# Editing a minibinder against a sigma 54-interacting transcriptional regulator

The target is a sigma 54-interacting transcriptional regulator from Enterobacteriaceae.

Target sequence: LNVLISGETGTGKELVAKAIHEASPRAVNPLVYLNCAALPESVAESELFGHVKGAVTGAISNRSGKFEMADNGTLFLDEIGELSLALQAKLLRVLQYGDIQRVGDDRSLRVDVRVLAAT

Starting minibinder: MKLKIRKMTKEELEKTLQELKEQGITLYPVADAKHDFVMIVKLGKDEYGVIFFSKDGKDNEAYIVTIE

Computed backbone of the complex, before any changes:
């Protein structure tokens, strides 16, 4: 099976991720990107799941995370091995149960996301 | 640019999963997972393993993708 990807440049992982998304039923929905490299754990957690006002240093407002931005679409997590073991465990629970919580909030949000992780 | 895709052999999948484990990647889909999960693994120049983890945790489908 061959898939033609026209006219673009990028890393091989990004090209493969884009092809998977475009060939999927989610092709009309967002493809959201996060590179996990070189992020402190609290920054990575907030990027993924968002936060409520006051939940972390400098959190002057509520923020949606990448999972919320990718709802009904695809979330591409590049350099997944850079996440701490604790954050990987949290991500695994999200993959299994489907709900997310913003940092500092006990309420759950329901999302439907295809997760592409790359090393 | 063109992607060439073939199924992984069972040996290739086992080797790829072991490499992920050695890299400290602990994400394992379990039965009744709610989100689709896919791993993309660089295997060499212009060559990638793509593993679609099944939601029931049993019949993972995996492919070798080559960029030409």
């Amino acid at each position: 099976l061959n898939v033609l990807i026209s006219g673009e440049t990028g890393t091989g992982k990004e090209l493969v991720a884009k092809a998977i998304h475009e060939a999927s039923p989610r092709a009309v929905n967002p493809l959201v990107y996060l590179n996990c490299a070189a992020l402190p754990e609290s920054v990575a957690e907030s990027e993924l799941f968002g936060h409520v006002k006051g939940a972390v240093t400098g959190a002057i407002s509520n923020r949606s995370g990448k999972f919320e931005m990718a709802d009904n679409g695809t979330l591409f997590l590049d350099e997944i091995g850079e996440l701490s073991l604790a954050l990987q465990a949290k991500l695994l629970r999200v993959l299994q149960y489907g709900d997310i919580q913003r940092v500092g909030d006990d309420r759950s949000l329901r999302v439907d996301v295809r997760v592409l992780a790359a090393t | 640019m063109k992607l060439k895709i073939r199924k992984m052999t069972k040996e290739e999948l086992e080797k790829t999963l072991q490499e992920l484990k050695e890299q400290g990647i602990t994400l394992y889909p379990v039965a009744d997972a709610k989100h689709d999960f896919v791993m993309i693994v660089k295997l060499g120049k212009d060559e990638y393993g793509v593993i679609f983890f099944s939601k029931d945790g049993k019949d993972n489908e995996a492919y070798i993708v080559t960029i030409e």

All structures and binding effects described here are computed predictions, not experimental measurements.

## Leu27→Lys + Tyr28→Arg

The binder loop edits Leu27→Lys + Tyr28→Arg are expected to reduce affinity, so the starting design remains the incumbent, the best design so far. Leu27 nestles against target Ile80, Gln88, Leu91 and Leu92, while Tyr28 only grazes Leu92. Neither replacement keeps a stable contact, and the backbones of binder Gly24 and Thr26 lose their hydrogen bonds to target Gln88. A charged lysine probably suits this largely nonpolar patch poorly, although the paired edits cannot be judged separately.

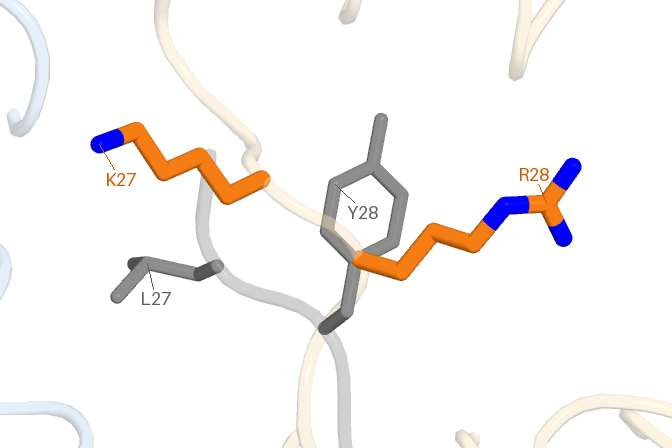
Leu27→Lys + Tyr28→Arg with the old binder overlaid on the new pose, old side chains gray and new ones orange; target residues, blue in other close-ups, are too distant to appear. In every panel, a dashed line is a polar contact in that particular model; the description keeps to bonds found in a majority of the models.

## His35→Asn

With His35→Asn, computed binding goes up, and this candidate becomes the incumbent. The histidine, just before the binder's second strand, lies against target Val94, Leu95, Gly98 and Val111 through Val113, and hydrogen-bonds to the backbone of Val113. Asparagine touches less of this surface, but its amide bonds to the backbones of both Val94 and Val113, while the main-chain bond to Leu95 persists. Bridging these target segments plausibly outweighs the lost packing.

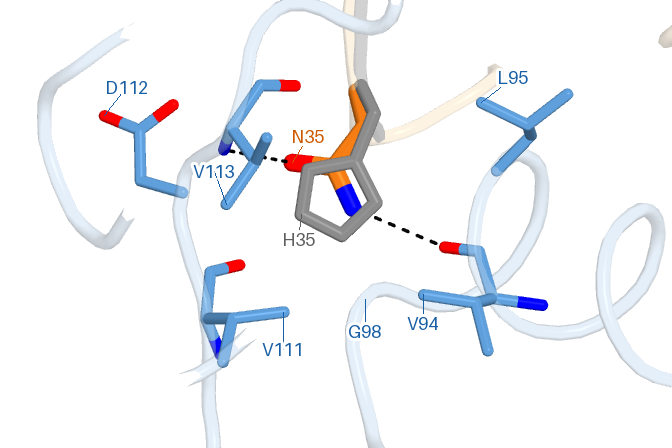
His35→Asn beside target Val94, Leu95, Gly98, Val111, Asp112 and Val113.

## Asn35→Asp

Asn35→Asp weakens the modelled interaction, so asparagine stays. Aspartate holds no lasting contact with the target: the bridge between target Val94 and Val113 disappears, as do hydrogen bonds from binder Ala31 and Lys34 to target Gln96. The side chains are nearly the same shape, but a carboxylate cannot donate hydrogen bonds to backbone carbonyls and is costly to remove from water. Either difference could explain the result.

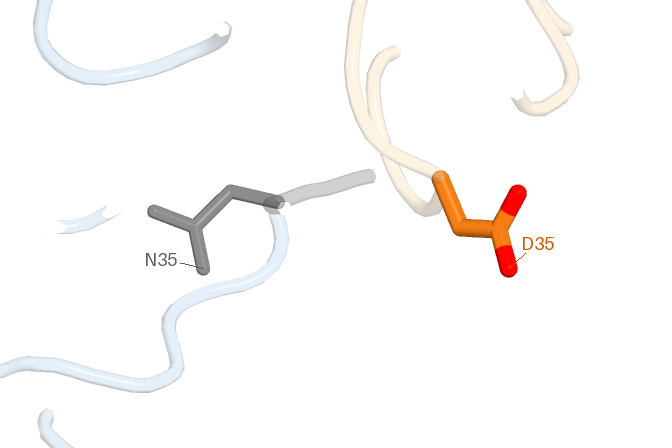
Asn35→Asp with the old binder overlaid on the new pose and no target residue near enough to draw.

## Met39→Asp

Computed binding falls sharply with Met39→Asp, and the edit is dropped. In the binder's second strand, methionine rests on target Ala117, whereas aspartate only brushes Ala117, Ala118 and Thr119. A backbone bond between binder Met1 and target Ile5 is also lost. The neighbouring binder residues Val38 and Ile40 pair with a target strand, so the likely penalty comes from replacing nonpolar packing with a charge in a closely fitted region.

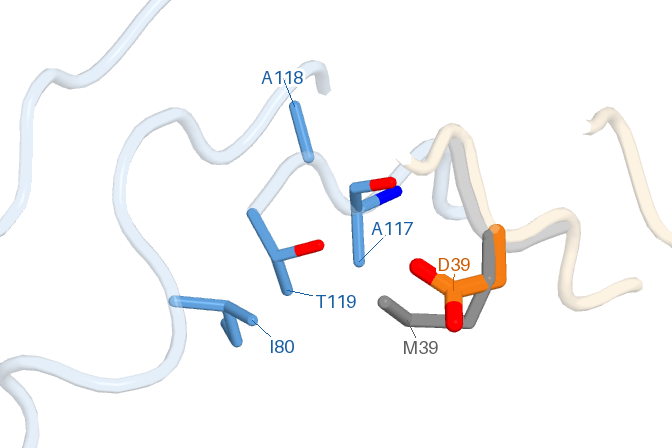
Met39→Asp near target Ile80, Ala117, Ala118 and Thr119.

## Thr26→Asn

Thr26→Asn leaves predicted affinity about the same, and the incumbent stands. This loop threonine hydrogen-bonds to target Gln88 through both its backbone and its side chain. Asparagine keeps only the backbone bond, which suggests that the hydroxyl adds little. A hydrogen bond can be worth little when water offers an equally good partner.

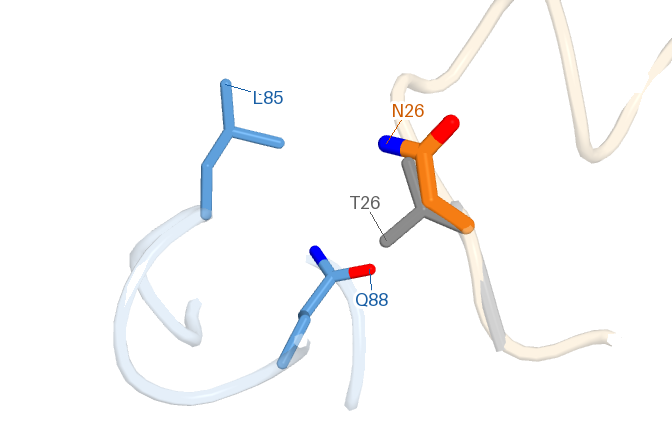
Thr26→Asn with target Leu85 and Gln88.

## Lys42→Leu + Phe52→Leu

The modelled interaction gets weaker with Lys42→Leu + Phe52→Leu, and neither edit is kept. Binder position 42 only skims target Thr119 with either side chain. Phe52, in the third strand, lies against target Ile20 and Arg114, but the smaller leucine retains only a faint contact with Arg114. Although binder Val50 now meets Ile20, target Arg114 loses its salt bridge to binder Asp36 and its packing with binder Val38. The missing ring is the likelier cause, but no candidate isolates it.

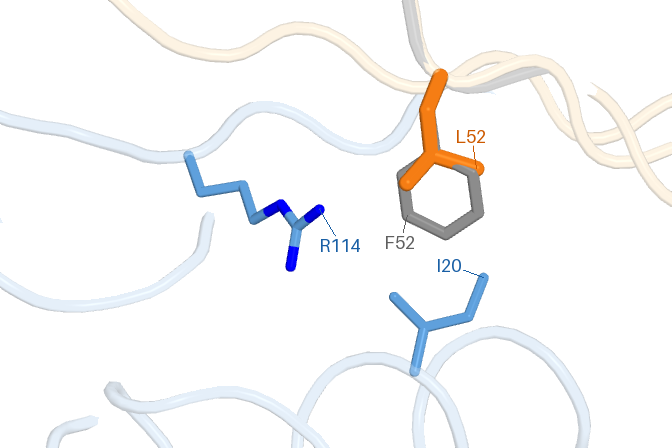
Phe52→Leu beside target Ile20 and Arg114.

## Ile25→Phe

Ile25→Phe is expected to reduce affinity and is set aside. The loop isoleucine contacts target Ile80 and Thr119, and phenylalanine reaches Gly81 as well. Elsewhere, binder Asp36 gains a salt bridge to target Arg26, and binder Val50 meets target Ile20. However, the backbone of binder Gly24 loses its hydrogen bond to target Gln88. The bulky ring may displace the loop at a cost that the added contacts do not repay.

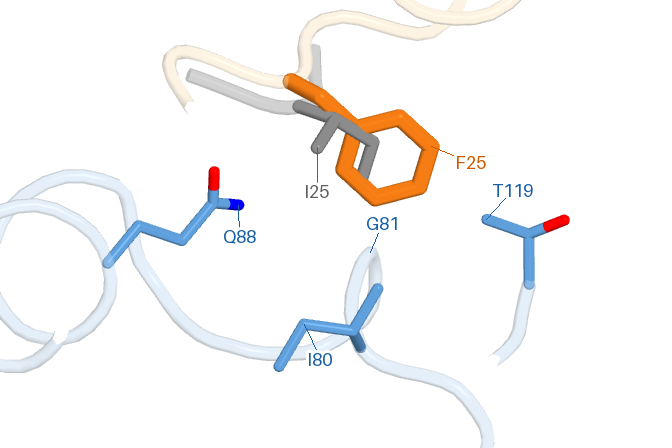
Ile25→Phe among target Ile80, Gly81, Gln88 and Thr119.

## Tyr28→Met

Computed binding is essentially unchanged by Tyr28→Met, so tyrosine stays. Both side chains make only glancing contact with target Leu92. This loop position appears to contribute little, which points toward Leu27→Lys as the more damaging half of the earlier pair, though arginine at position 28 is never tested alone.

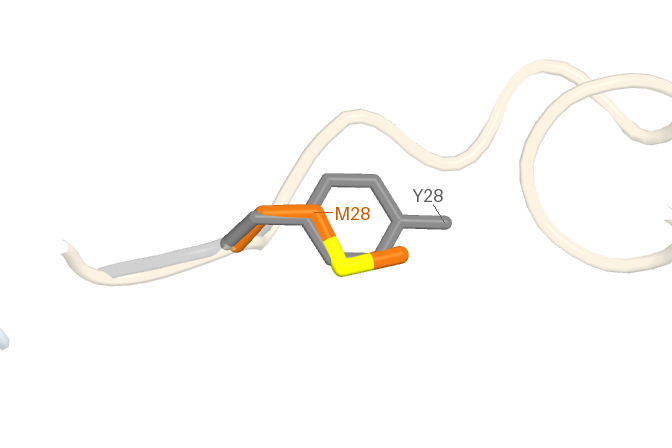
Tyr28→Met, with no target residue close enough to show.

## Phe37→Leu

Phe37→Leu has little effect on the modelled interaction and is not adopted. From the second strand, phenylalanine touches target Leu95, Val115 and Ala117. Leucine gives up Ala117 but keeps the others, so a smaller hydrophobic side chain seems sufficient here.

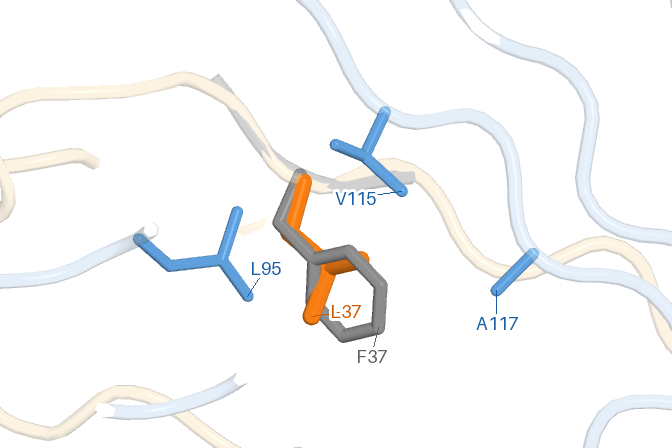
Phe37→Leu against target Leu95, Val115 and Ala117.

## Leu3→His

With Leu3→His, computed binding goes down and the incumbent holds. Leu3, in the binder's first strand, pairs its backbone with target Val3 and leans on target Ile5. Histidine still touches Ile5 and hydrogen-bonds to its backbone, but the pairing with Val3 is gone. So are the backbone bonds from binder Met1 to target Ile5 and from binder Ile5 to target Leu1. The polar ring appears to disturb the strand pairing, and new contacts of binder Phe52 and Tyr63 with target Leu1 do not compensate.

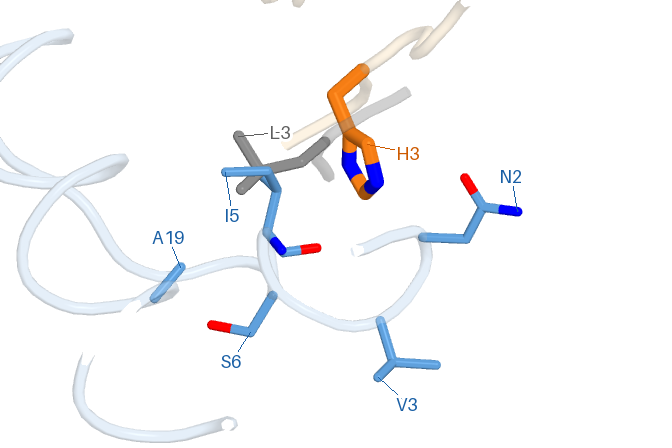
Leu3→His with target Asn2, Val3, Ile5, Ser6 and Ala19.

## Leu27→Ile

Leu27→Ile is expected to leave affinity much as it is, and leucine is retained. Isoleucine covers the same target residues, Ile80, Gln88, Leu91 and Leu92, while binder Lys34 picks up a contact with target Gly98. Taken with the lysine candidate, this suggests that nonpolar character matters more here than where the side chain branches.

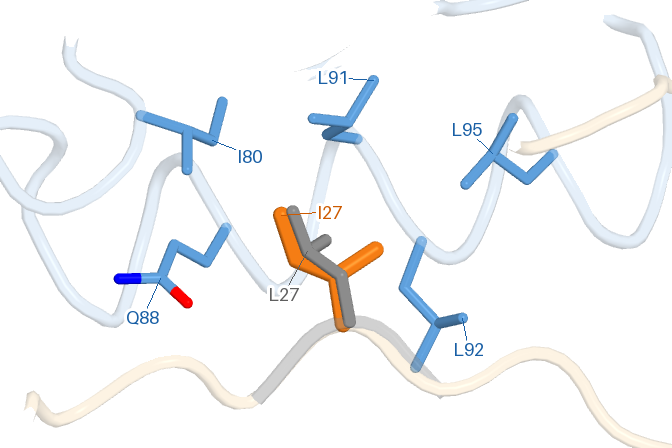
Leu27→Ile among target Ile80, Gln88, Leu91, Leu92 and Leu95.

## Asp36→Ile

Asp36→Ile makes the modelled interaction weaker and is discarded. At the start of the second strand, aspartate forms a salt bridge with target Arg114. Isoleucine preserves the packing against Arg114 and the backbone bond to target Val115, but cannot pair with the charge, which probably explains the decline. Binder Val38 also loses contact with Arg114.

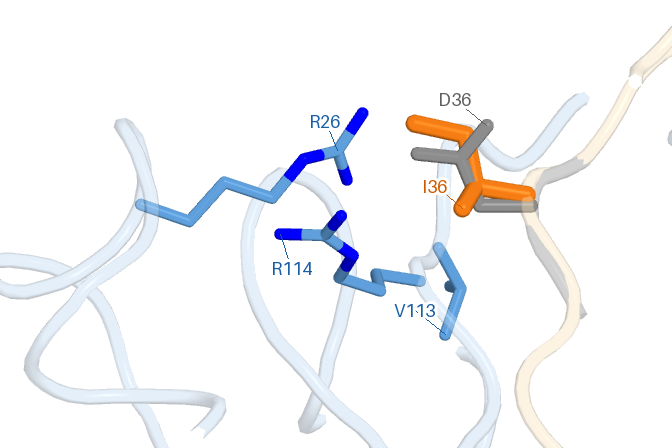
Asp36→Ile near target Arg26, Val113 and Arg114.

## Asp36→Trp

Predicted affinity drops with Asp36→Trp, leaving the incumbent in place. Tryptophan likewise rests on target Arg114 and keeps the backbone bond to Val115, without a salt bridge. Other losses include the hydrogen bond from binder Ala31 to target Gln96. Aromatic rings can stack favorably on arginine, but here that seems a poor substitute for a negative charge.

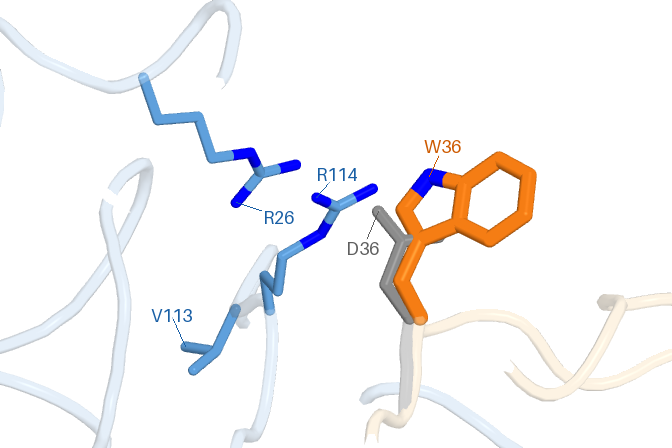
Asp36→Trp near target Arg26, Val113 and Arg114.

## Val30→Glu + Asp36→Glu

Together, Val30→Glu + Asp36→Glu are expected to enhance affinity, and both join Asn35 in the new incumbent. Loop position 30 makes the same backbone hydrogen bond to target Gln96 as before. Glu36, a methylene longer than aspartate, forms salt bridges with both target Arg26 and Arg114, and adds a backbone bond to Val113 alongside the one to Val115. Retaining the charge while extending its reach is a plausible explanation, although neither edit is tested alone.

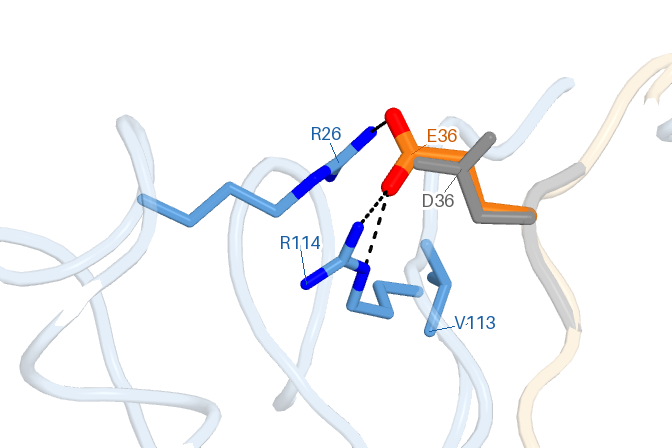
Asp36→Glu near target Arg26, Val113 and Arg114.

## Lys2→Ser

Computed binding holds level with Lys2→Ser, which is not carried forward. In the incumbent, this first-strand lysine lightly touches target Val3 and Leu4. Serine is similarly peripheral, brushing those residues and target Ile5, so neither length nor charge appears important here.

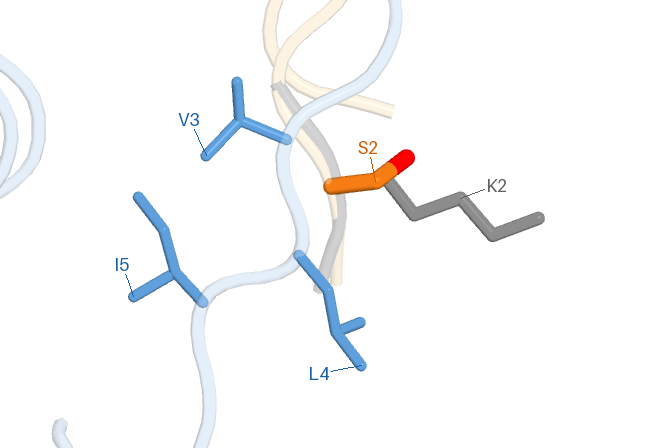
Lys2→Ser alongside target Val3, Leu4 and Ile5.

## Asp32→Gly

The modelled interaction gets stronger with Asp32→Gly, making this candidate the incumbent. Loop position 32 has only marginal contact with target Gln96 before and after, so its own contacts do not explain the gain. Neighbouring binder Ala33, however, now settles against Gln96. Glycine's backbone freedom may let the loop fit more closely, or removing a negative charge near binder Glu30 may help.

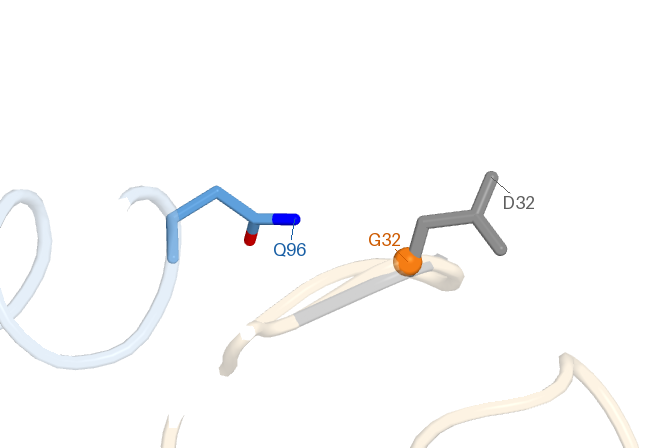
Asp32→Gly beside target Gln96.

## The resulting design: Val30→Glu + Asp32→Gly + His35→Asn + Asp36→Glu

The best design overall carries these four edits. Its computed binding is far stronger than that of the starting design, and its interface is predicted with confidence.

Final sequence: MKLKIRKMTKEELEKTLQELKEQGITLYPEAGAKNEFVMIVKLGKDEYGVIFFSKDGKDNEAYIVTIE

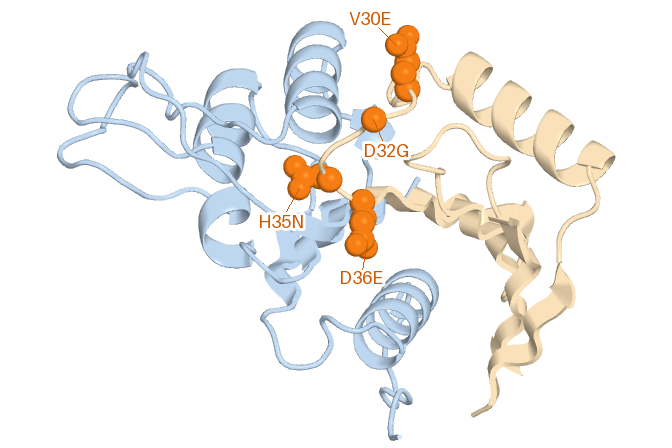
The final complex, with the target pale blue, the binder pale orange and the side chains that differ from the start shown as orange spheres.

## What the predictions favor against this target

The predictions favor a binder strand, residues 36 to 40, that pairs with the target backbone from Val113 to Thr119. Position 36 does best with an acid, and glutamate reaches both target Arg26 and Arg114. The rest of this stretch is nonpolar: phenylalanine or leucine at 37, then Val38, Met39 and Ile40. Just before it, the favored residues are asparagine at 35, whose amide links target Val94 and Val113, and glycine at 32.

Hydrophobic contacts surround this core. On the binder, the models favor isoleucine at 25, leucine or isoleucine at 27 for the helical patch around target Leu91, and leucine at 3. Binder Phe52 covers target Ile20 and Arg114 and appears worth keeping. Binder positions 2, 26 and 28 tolerate the single edits tried.

The predictions argue most strongly against aspartate at binder position 39. They also disfavor aspartate at 35, hydrophobic replacements at 36, phenylalanine at 25, histidine at 3 and, judging from paired edits, probably lysine at 27 and leucine at 52.